A nanobody against TsaE

Our target was TsaE, a protein of the pathway that adds threonylcarbamoyladenosine to tRNA. This one came from the Patescibacteria group, and the sequence may represent a single domain.

The target sequence: MSDMASVSKISRSKKETEEIARGFLRRVLFSRIRKRAIVVGLSGELSAGKTAFVQAVGKLLRIKRKMPSPTFVIIRRYPLQGEPIENLFHLDAYRLKSGQELLYLGWREIIKNPKNLVLLEWPERVAKVMPKSHHQIEISHIEKGRRGFKIKYV

The starting nanobody, 120 residues long: QVQLVESGGGLVQAGGSLRLSCAASGSTVSNLDIGWYRQAPGKQREVVATSTFDAFTSYADSVKGRFTISRDNDKNTVDLQMNNLKPEDTADYYCRAYDDYIIPNSPSYWGQGTQVTVSS

Backbone model:
């Protein structure tokens, strides 16, 4: 089994979660010409903090709209103003039965656009249609309200 | 305000080496995301190598294995070691820094450039 680059971090607060999100974004957005979207699978148990992480990303990207969980609508798009990316897509596959449902919703068009950043909750529900190469963040609840983040970069 | 000054350019024979240096002032390099870019006459400016604030590096395919980007916190520089140079590496080389790359349309700072000419 080949080694994958991974980083583990612990957050004790919303502010610390924002700092973890900041480091992640600075690393994945500061890159050369991309041919496809930046895709991030967010895994973890219900209430582990996946949506809170997405909200931290949105705040850092200066999104002014409320960013509710997209569990029922599956896909929410947040347009951004210019470089380095033009859209944040927040997806939640919790209610999906297969990747085919995601394909029907335009998944291929979303992931082929290099100006998109995609944060997808419950990637295991749609594993067969995830890009071969994508970042992974596993979020877990730890004692005393702390959150664990295990980040695997591609 | 951040200022960048490149140095180390010059004329070199194919197969040779040069080391470019991007000296920063107004901020420490550990707070900056910095890239090296180049522009050959009549061509668009292109990214050559990048180093994130936490020293993660990335390279253009055309320079992988030949060029190395590195940071020197003591000198407050980000350097580009260029080995096995080819005539197609001839260009003006620029460094560019961001305080916070993730802010949409974040301001950036460019150096004035240093010229590299590789003769055959």

The site lay along a target helix bearing Arg22, Arg26, Arg27, Leu29 and Phe30, and extended to the loops around Arg32, Arg62 and Glu83. It mixed positive charge with exposed hydrophobic side chains.

All structures and effects on binding described here were computed, and none was measured. A script chose the mutations, and each mutant was compared with the working design, the best one up to that point. Numbering runs sequentially along each chain, without an antibody scheme. Mutated residues always belong to the nanobody, and the partners they touch to the target.

Mutant 1. We began with N31Q in CDR1 and S58W in CDR2. Asn31 had made a backbone hydrogen bond to Arg26, and Ser58 a hydrogen bond to Arg32. Predicted affinity was lower. No reliable binding pose emerged, so crowding by the large tryptophan was only a guess.

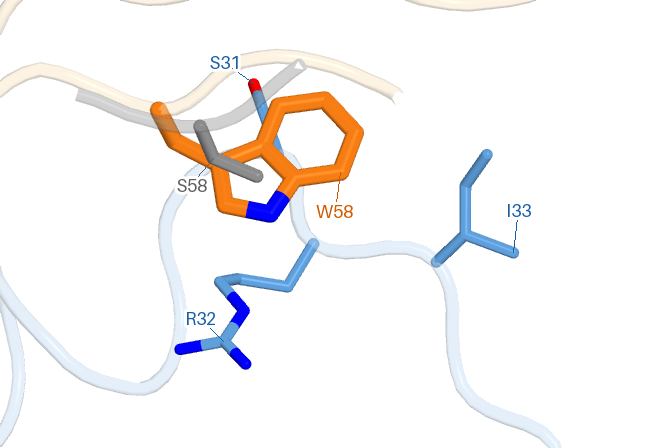
S58W beside target Ser31, Arg32 and Ile33, with the old side chain gray, the new one orange and target residues blue. These views use one predicted model apiece and draw its polar contacts as dashes; some don't hold up in repeat predictions, and the text doesn't count them.

Mutant 2. N31R and S58T revisited those positions, along with Y59L, where tyrosine had a backbone hydrogen bond to Arg32. The set was predicted to be harmless, with no real gain, and was not kept. Both backbone bonds survived, as such bonds often do when side chains change. Thr58 had no steady partner, suggesting that the serine's hydrogen bond was dispensable.

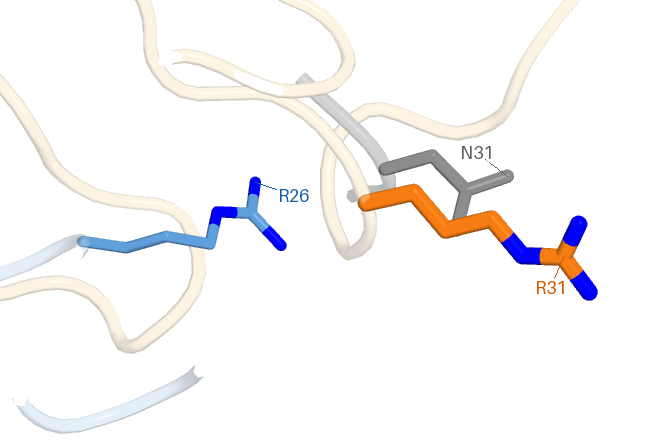
N31R beside target Arg26.

Mutant 3. F53R and D54E changed neighbors in CDR2. Phe53 had rested against Arg26, while Asp54 only grazed Arg27. The pair was expected to enhance affinity and became the working design. Glu54 formed a salt bridge with Arg26, as did the nanobody's Asp100, although its Asn31 lost the backbone bond. Arg53 lay against Arg26 despite their like charges. Glutamate's extra reach plausibly helped, but the mutations were not tested separately.

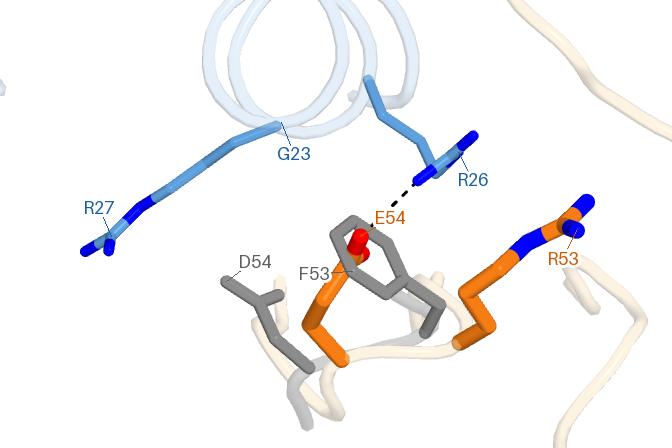
F53R and D54E with target Gly23, Arg26 and Arg27.

Mutant 4. Next came I34V and G35Y in CDR1, with S51I in CDR2. All three original residues had only brushed Phe30. Predicted affinity was higher, and all three mutations were carried forward. Tyr35 hydrogen-bonded to the backbone of Phe30 and leaned on Arg32, while Val34 and Ile51 made no steady contact. The nanobody's Phe56 and Ser58 took over from its Asp33 and Thr50 against target Phe30, and its Arg96 gained a salt bridge to Glu83. Tyrosine filling the space left by glycine was the likeliest explanation, though it was not isolated.

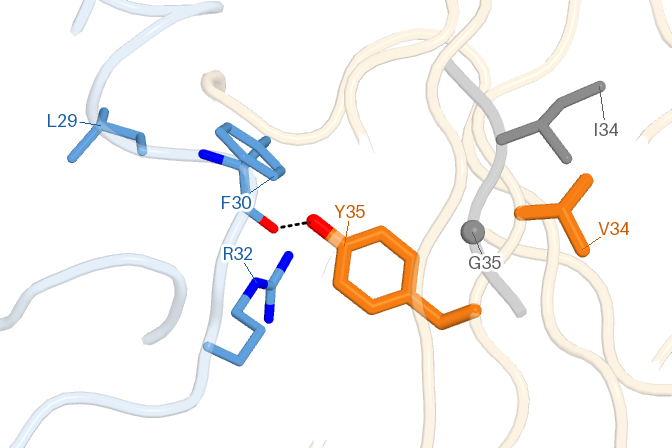
G35Y and I34V with target Leu29, Phe30 and Arg32.

Mutant 5. D33E in CDR1 was combined with I102Y and I103M in CDR3. Asp33 had formed a salt bridge with Arg26, Ile102 had nestled among Leu25, Arg26 and Leu29, and Ile103 had touched Arg62. The combination was predicted to be severely damaging. The complex could not be modelled with confidence. Tyrosine may have fitted poorly where isoleucine sat, but any of the three could have contributed.

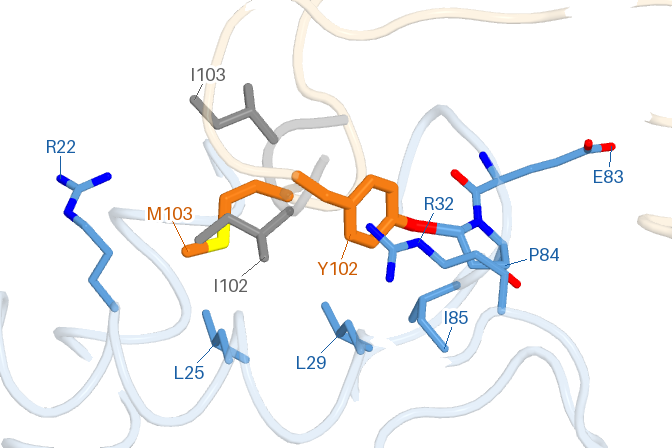
I102Y and I103M with target residues including Arg22, Leu25, Leu29 and Pro84.

Mutant 6. Here the mutations were Y35G, F56H and I103T. Tyr35 had engaged Phe30 and Arg32, Phe56 had covered Arg27 and Phe30, and Ile103 had met Arg62. Predicted affinity was much lower. The pose shifted, and the nanobody's Arg96 lost Glu83. Gly35 scarcely reached Phe30, His56 hydrogen-bonded to Arg27 but left Phe30, and Thr103 still touched Arg62. Losing both rings from around Phe30 probably outweighed the new bond.

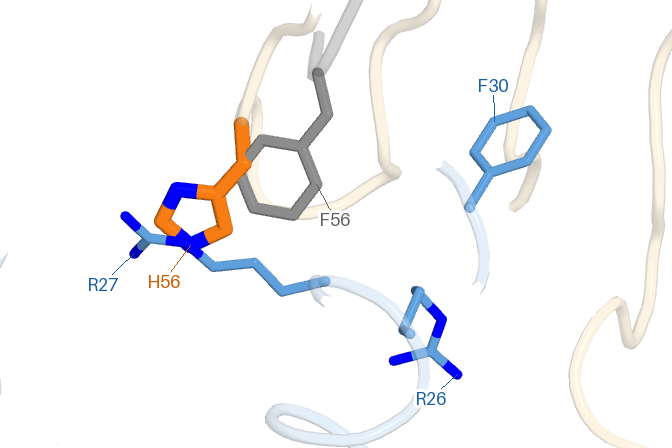
F56H with target Arg26, Arg27 and Phe30.

Mutant 7. F56H was then paired with S58G, at two positions that had both touched Phe30, with Phe56 also reaching Arg27. This was expected to reduce affinity. His56 made only glancing contact with Arg27, and Gly58 with Phe30. The nanobody's Thr50 moved against Phe30, apparently without making up for the lost packing.

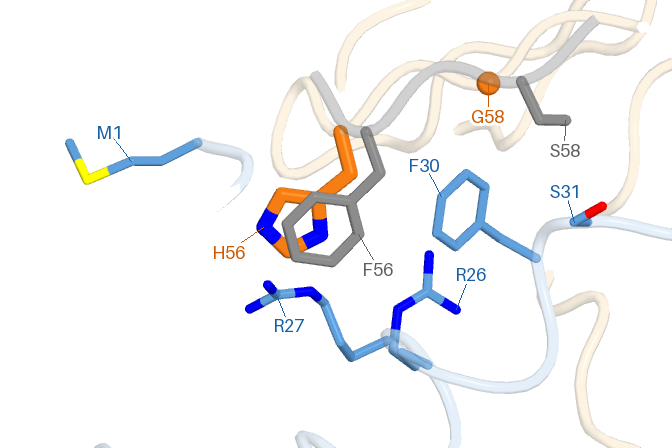
F56H and S58G with target residues including Arg27, Phe30 and Ser31.

Mutant 8. R96Y, I102A and P104Y all fell in CDR3. Arg96 had paired with Glu83, Ile102 had sat against the helix, and Pro104 had contacted Leu61 and Gln81. Predicted affinity fell sharply, and no dependable pose was found. Removing a charge, trimming a hydrophobic side chain and freeing a proline-constrained loop were all plausible causes.

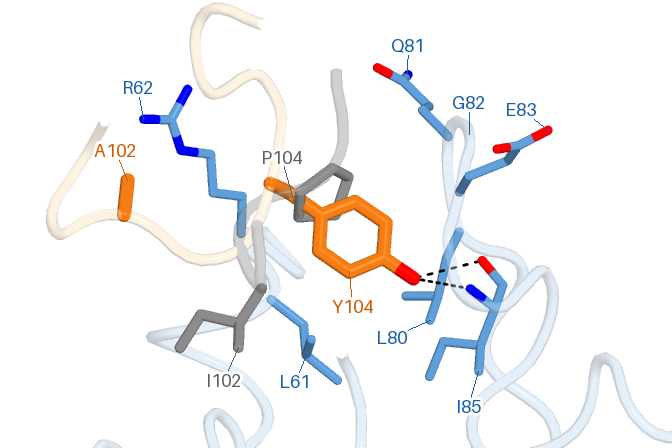
P104Y and I102A with target residues including Leu61, Arg62, Gln81 and Glu83.

Mutant 9. Back in CDR2, E54W replaced the salt-bridge partner of Arg26, and F56D the ring against Arg27 and Phe30. These were predicted to be very harmful. The nanobody had no convincing placement. The acid may simply have been moved from a position that suited charge to one that favored a hydrophobic group.

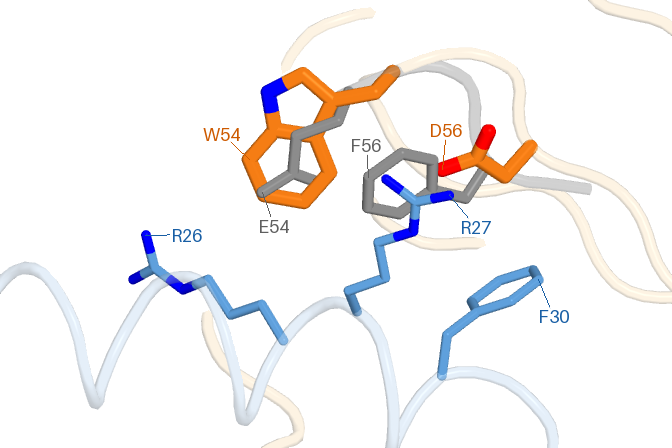
F56D and E54W with target Arg26, Arg27 and Phe30.

Mutant 10. F56I and S58D again altered the two CDR2 residues lying against Phe30. Predicted affinity was lower. Ile56 kept Phe30 but lost Arg27, while Asp58 touched Phe30 and hydrogen-bonded to Ser31. Isoleucine's branching near the backbone may have limited its reach, or a charge beside Phe30 may have been costly.

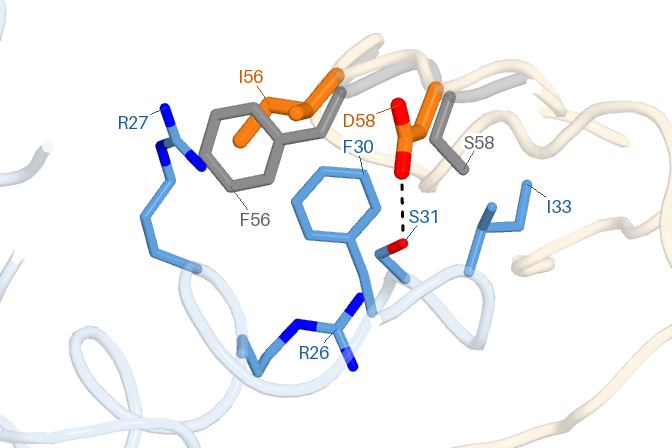
S58D and F56I with target residues including Arg27, Phe30 and Ser31.

Mutant 11. F56D was joined by Y101Q in CDR3. Phe56 had spanned Arg27 and Phe30, and Tyr101 had lain across Arg26, Leu29 and Phe30, hydrogen-bonding to the backbone of Arg26. The pair was expected to reduce affinity greatly. No trustworthy pose resulted, perhaps because two polar side chains could not replace the aromatic cover over Phe30.

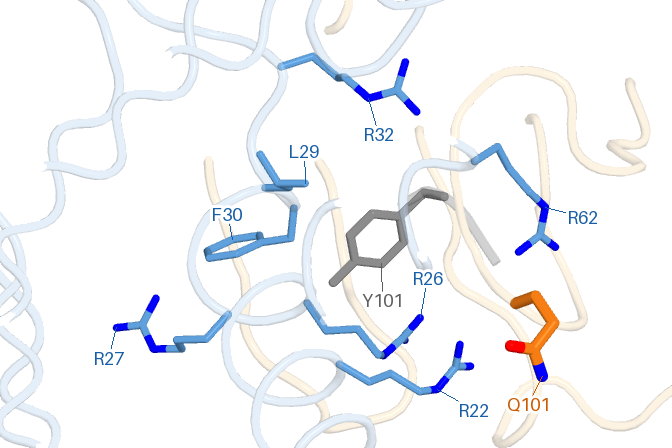
Y101Q, laid onto the working design's pose, with target residues including Arg26, Leu29 and Phe30.

Mutant 12. With Y35R came T57N in CDR2. Tyr35 had bonded to the Phe30 backbone and touched Arg32, whereas Thr57 only skimmed Phe30. The change was predicted to be damaging. Arg35 touched Phe30 but kept neither the hydrogen bond nor the Arg32 contact, and Asn57 had no steady partner. The nanobody's Phe56 and Ser58 left Phe30, and its Arg96 left Glu83. Arginine seemed a poor substitute for tyrosine, particularly near another positive charge.

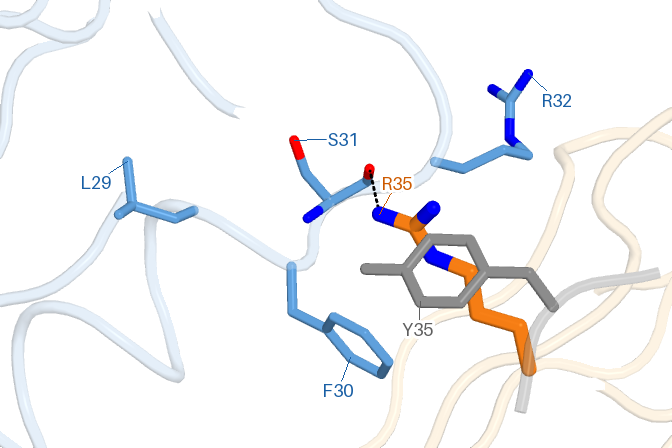
Y35R with target Leu29, Phe30, Ser31 and Arg32.

Mutant 13. This one carried F56L, S58Q and D100V. Phe56 and Ser58 had flanked Phe30, and Asp100 in CDR3 had formed salt bridges with Arg22 and Arg26. Predicted affinity was far lower. The pose was too uncertain to interpret. Taking an acid away from those arginines was a reasonable suspect, but the three effects could not be separated.

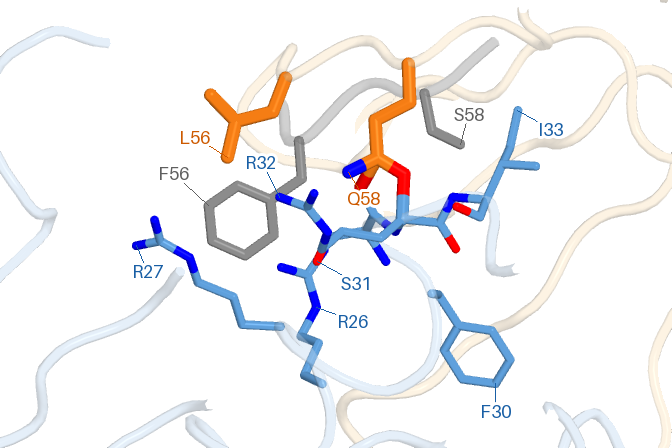
S58Q and F56L with target residues including Arg27, Phe30, Ser31 and Arg32.

Mutant 14. I51S and R53F restored two starting residues, alongside I102V. Ile51 had lacked a steady partner, Arg53 had lain against Arg26, and Ile102 had contacted Leu25, Arg26 and Leu29. Together they were predicted to be highly damaging, and the modelling settled on no credible complex. Ser51 and Phe53 had both allowed a pose earlier, which cast suspicion on the shorter valine without proving the case.

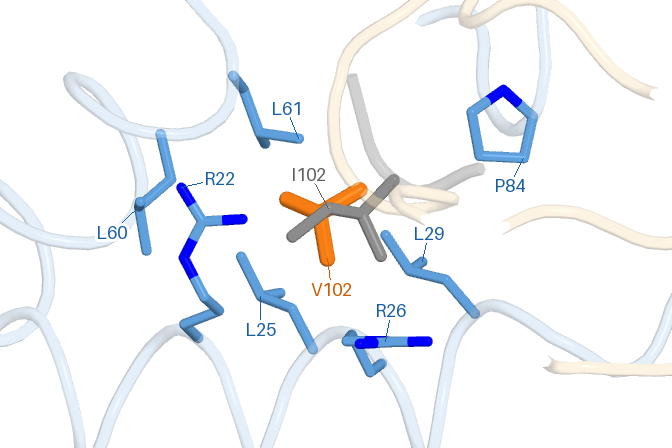
I102V with target residues including Arg22, Leu25, Arg26 and Leu29.

Mutant 15. Y35G and E54D were also reversions, at the tyrosine against Phe30 and Arg32 and the glutamate paired with Arg26. They were expected to reduce affinity. Gly35 hardly met Phe30, and Asp54 only grazed Gly23 and Arg26, with no salt bridge. Since aspartate kept the charge, side-chain length appeared to matter for that bridge.

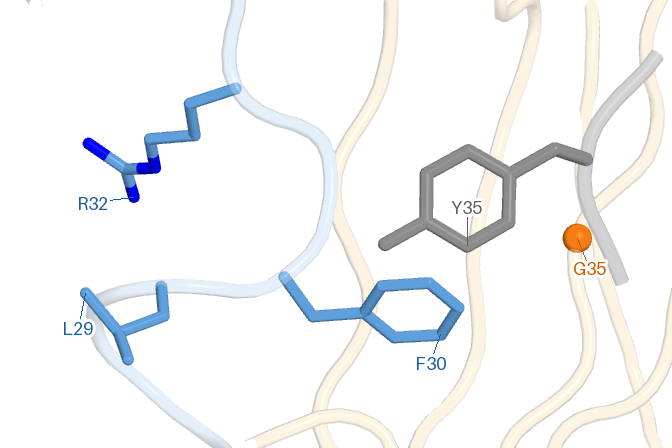
Y35G with target Leu29, Phe30 and Arg32.

Mutant 16. V34I restored isoleucine where valine had no steady contact, and F56L replaced the ring on Arg27 and Phe30. The pair was predicted to be advantageous and became the working design. Leu56 kept both partners, Ile34 stayed clear of the target, and the nanobody's Asn105 gained a backbone-to-backbone hydrogen bond with Glu83. Leucine evidently could stand in for the ring, making it a less likely culprit in mutant 13. The contacts did not show which mutation brought the gain.

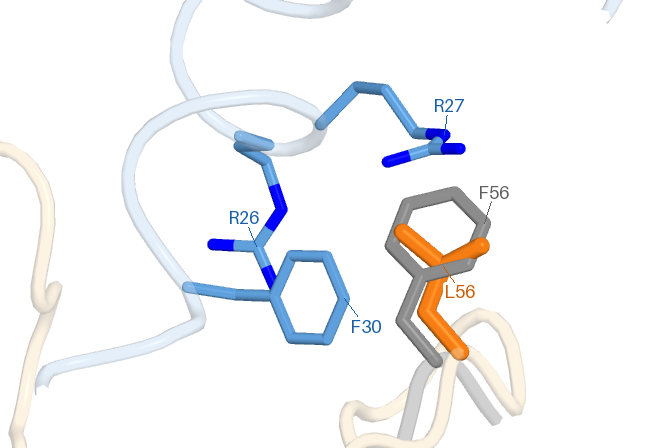
F56L with target Arg26, Arg27 and Phe30.

Mutant 17. D33F, Y35P and I103V altered the residues that had held Arg26, Phe30 with Arg32, and Arg62, respectively. Predicted affinity dropped steeply. Phe33 touched Phe30, Pro35 had no steady contact, and Val103 retained Arg62. The Asp33 salt bridge was gone, as were those from the nanobody's Glu54 to Arg26 and Asp100 to Arg22. A new hydrophobic contact apparently could not repay the loss of these charge pairs and the tyrosine.

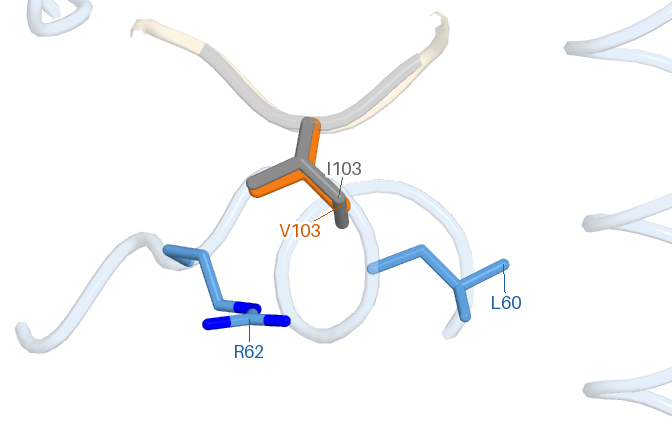
I103V with target Leu60 and Arg62.

Mutant 18. Y35G and S58G removed two side chains that had touched Phe30, the tyrosine also reaching Arg32. This was predicted to be strongly harmful. Gly35 made only faint contact and Gly58 nothing steady. The nanobody's Leu56 left Phe30, its Asp61 and Arg96 lost salt bridges to target Lys35 and Glu83, and its Lys64 came near the like-charged Arg32. The two side chains may have helped position the wider interface.

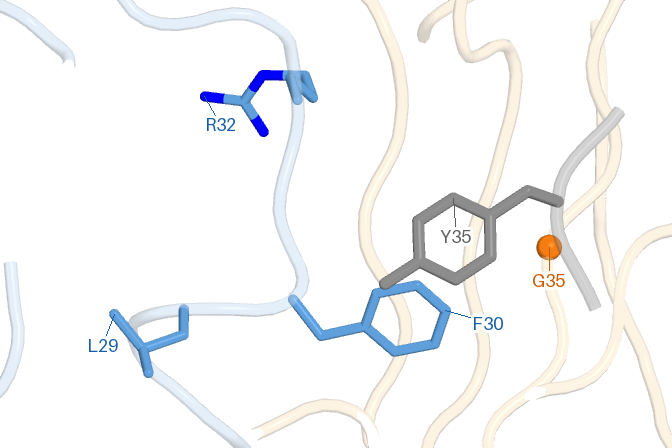
Y35G with target Leu29, Phe30 and Arg32.

The best design overall was mutant 16, with far higher predicted affinity than the start and a confidently modelled interface. It differed from the start by G35Y, S51I, F53R, D54E and F56L.

Its sequence: QVQLVESGGGLVQAGGSLRLSCAASGSTVSNLDIYWYRQAPGKQREVVATITREALTSYADSVKGRFTISRDNDKNTVDLQMNNLKPEDTADYYCRAYDDYIIPNSPSYWGQGTQVTVSS

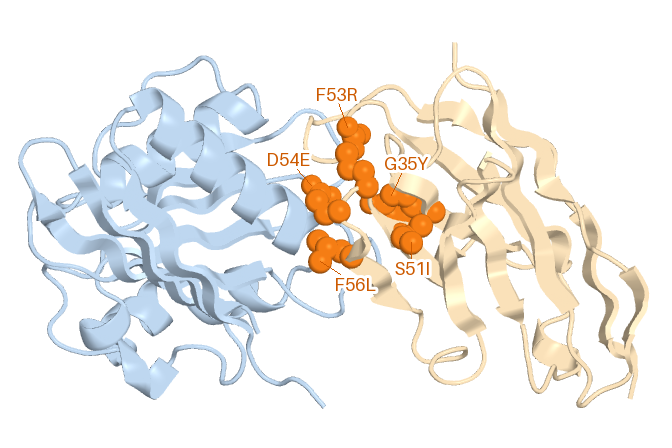
The whole final complex, with the target pale blue, the nanobody pale orange and side chains that differ from the start as orange spheres.

So what did this target want? Mutations always came in groups, so the preferences were inferred. The predictions favored acids facing the helix arginines: the nanobody's Asp33, Glu54 and Asp100 around target Arg26, with Asp100 also reaching Arg22. Around target Phe30 they favored tyrosines at nanobody positions 35 and 101, leucine or phenylalanine at 56, and a small serine at 58. In CDR3 they favored keeping Ile102 against target Leu25 and Leu29, Pro104 against Leu61, and Arg96 opposite Glu83.

The predictions argued against removing those acids, stripping Tyr35, or putting histidine or aspartate at 56, and every mutant that replaced Ile102 lost its pose. Above all, they favored hydrophobic cover over target Phe30 and Leu29, bordered by acids able to reach the arginines.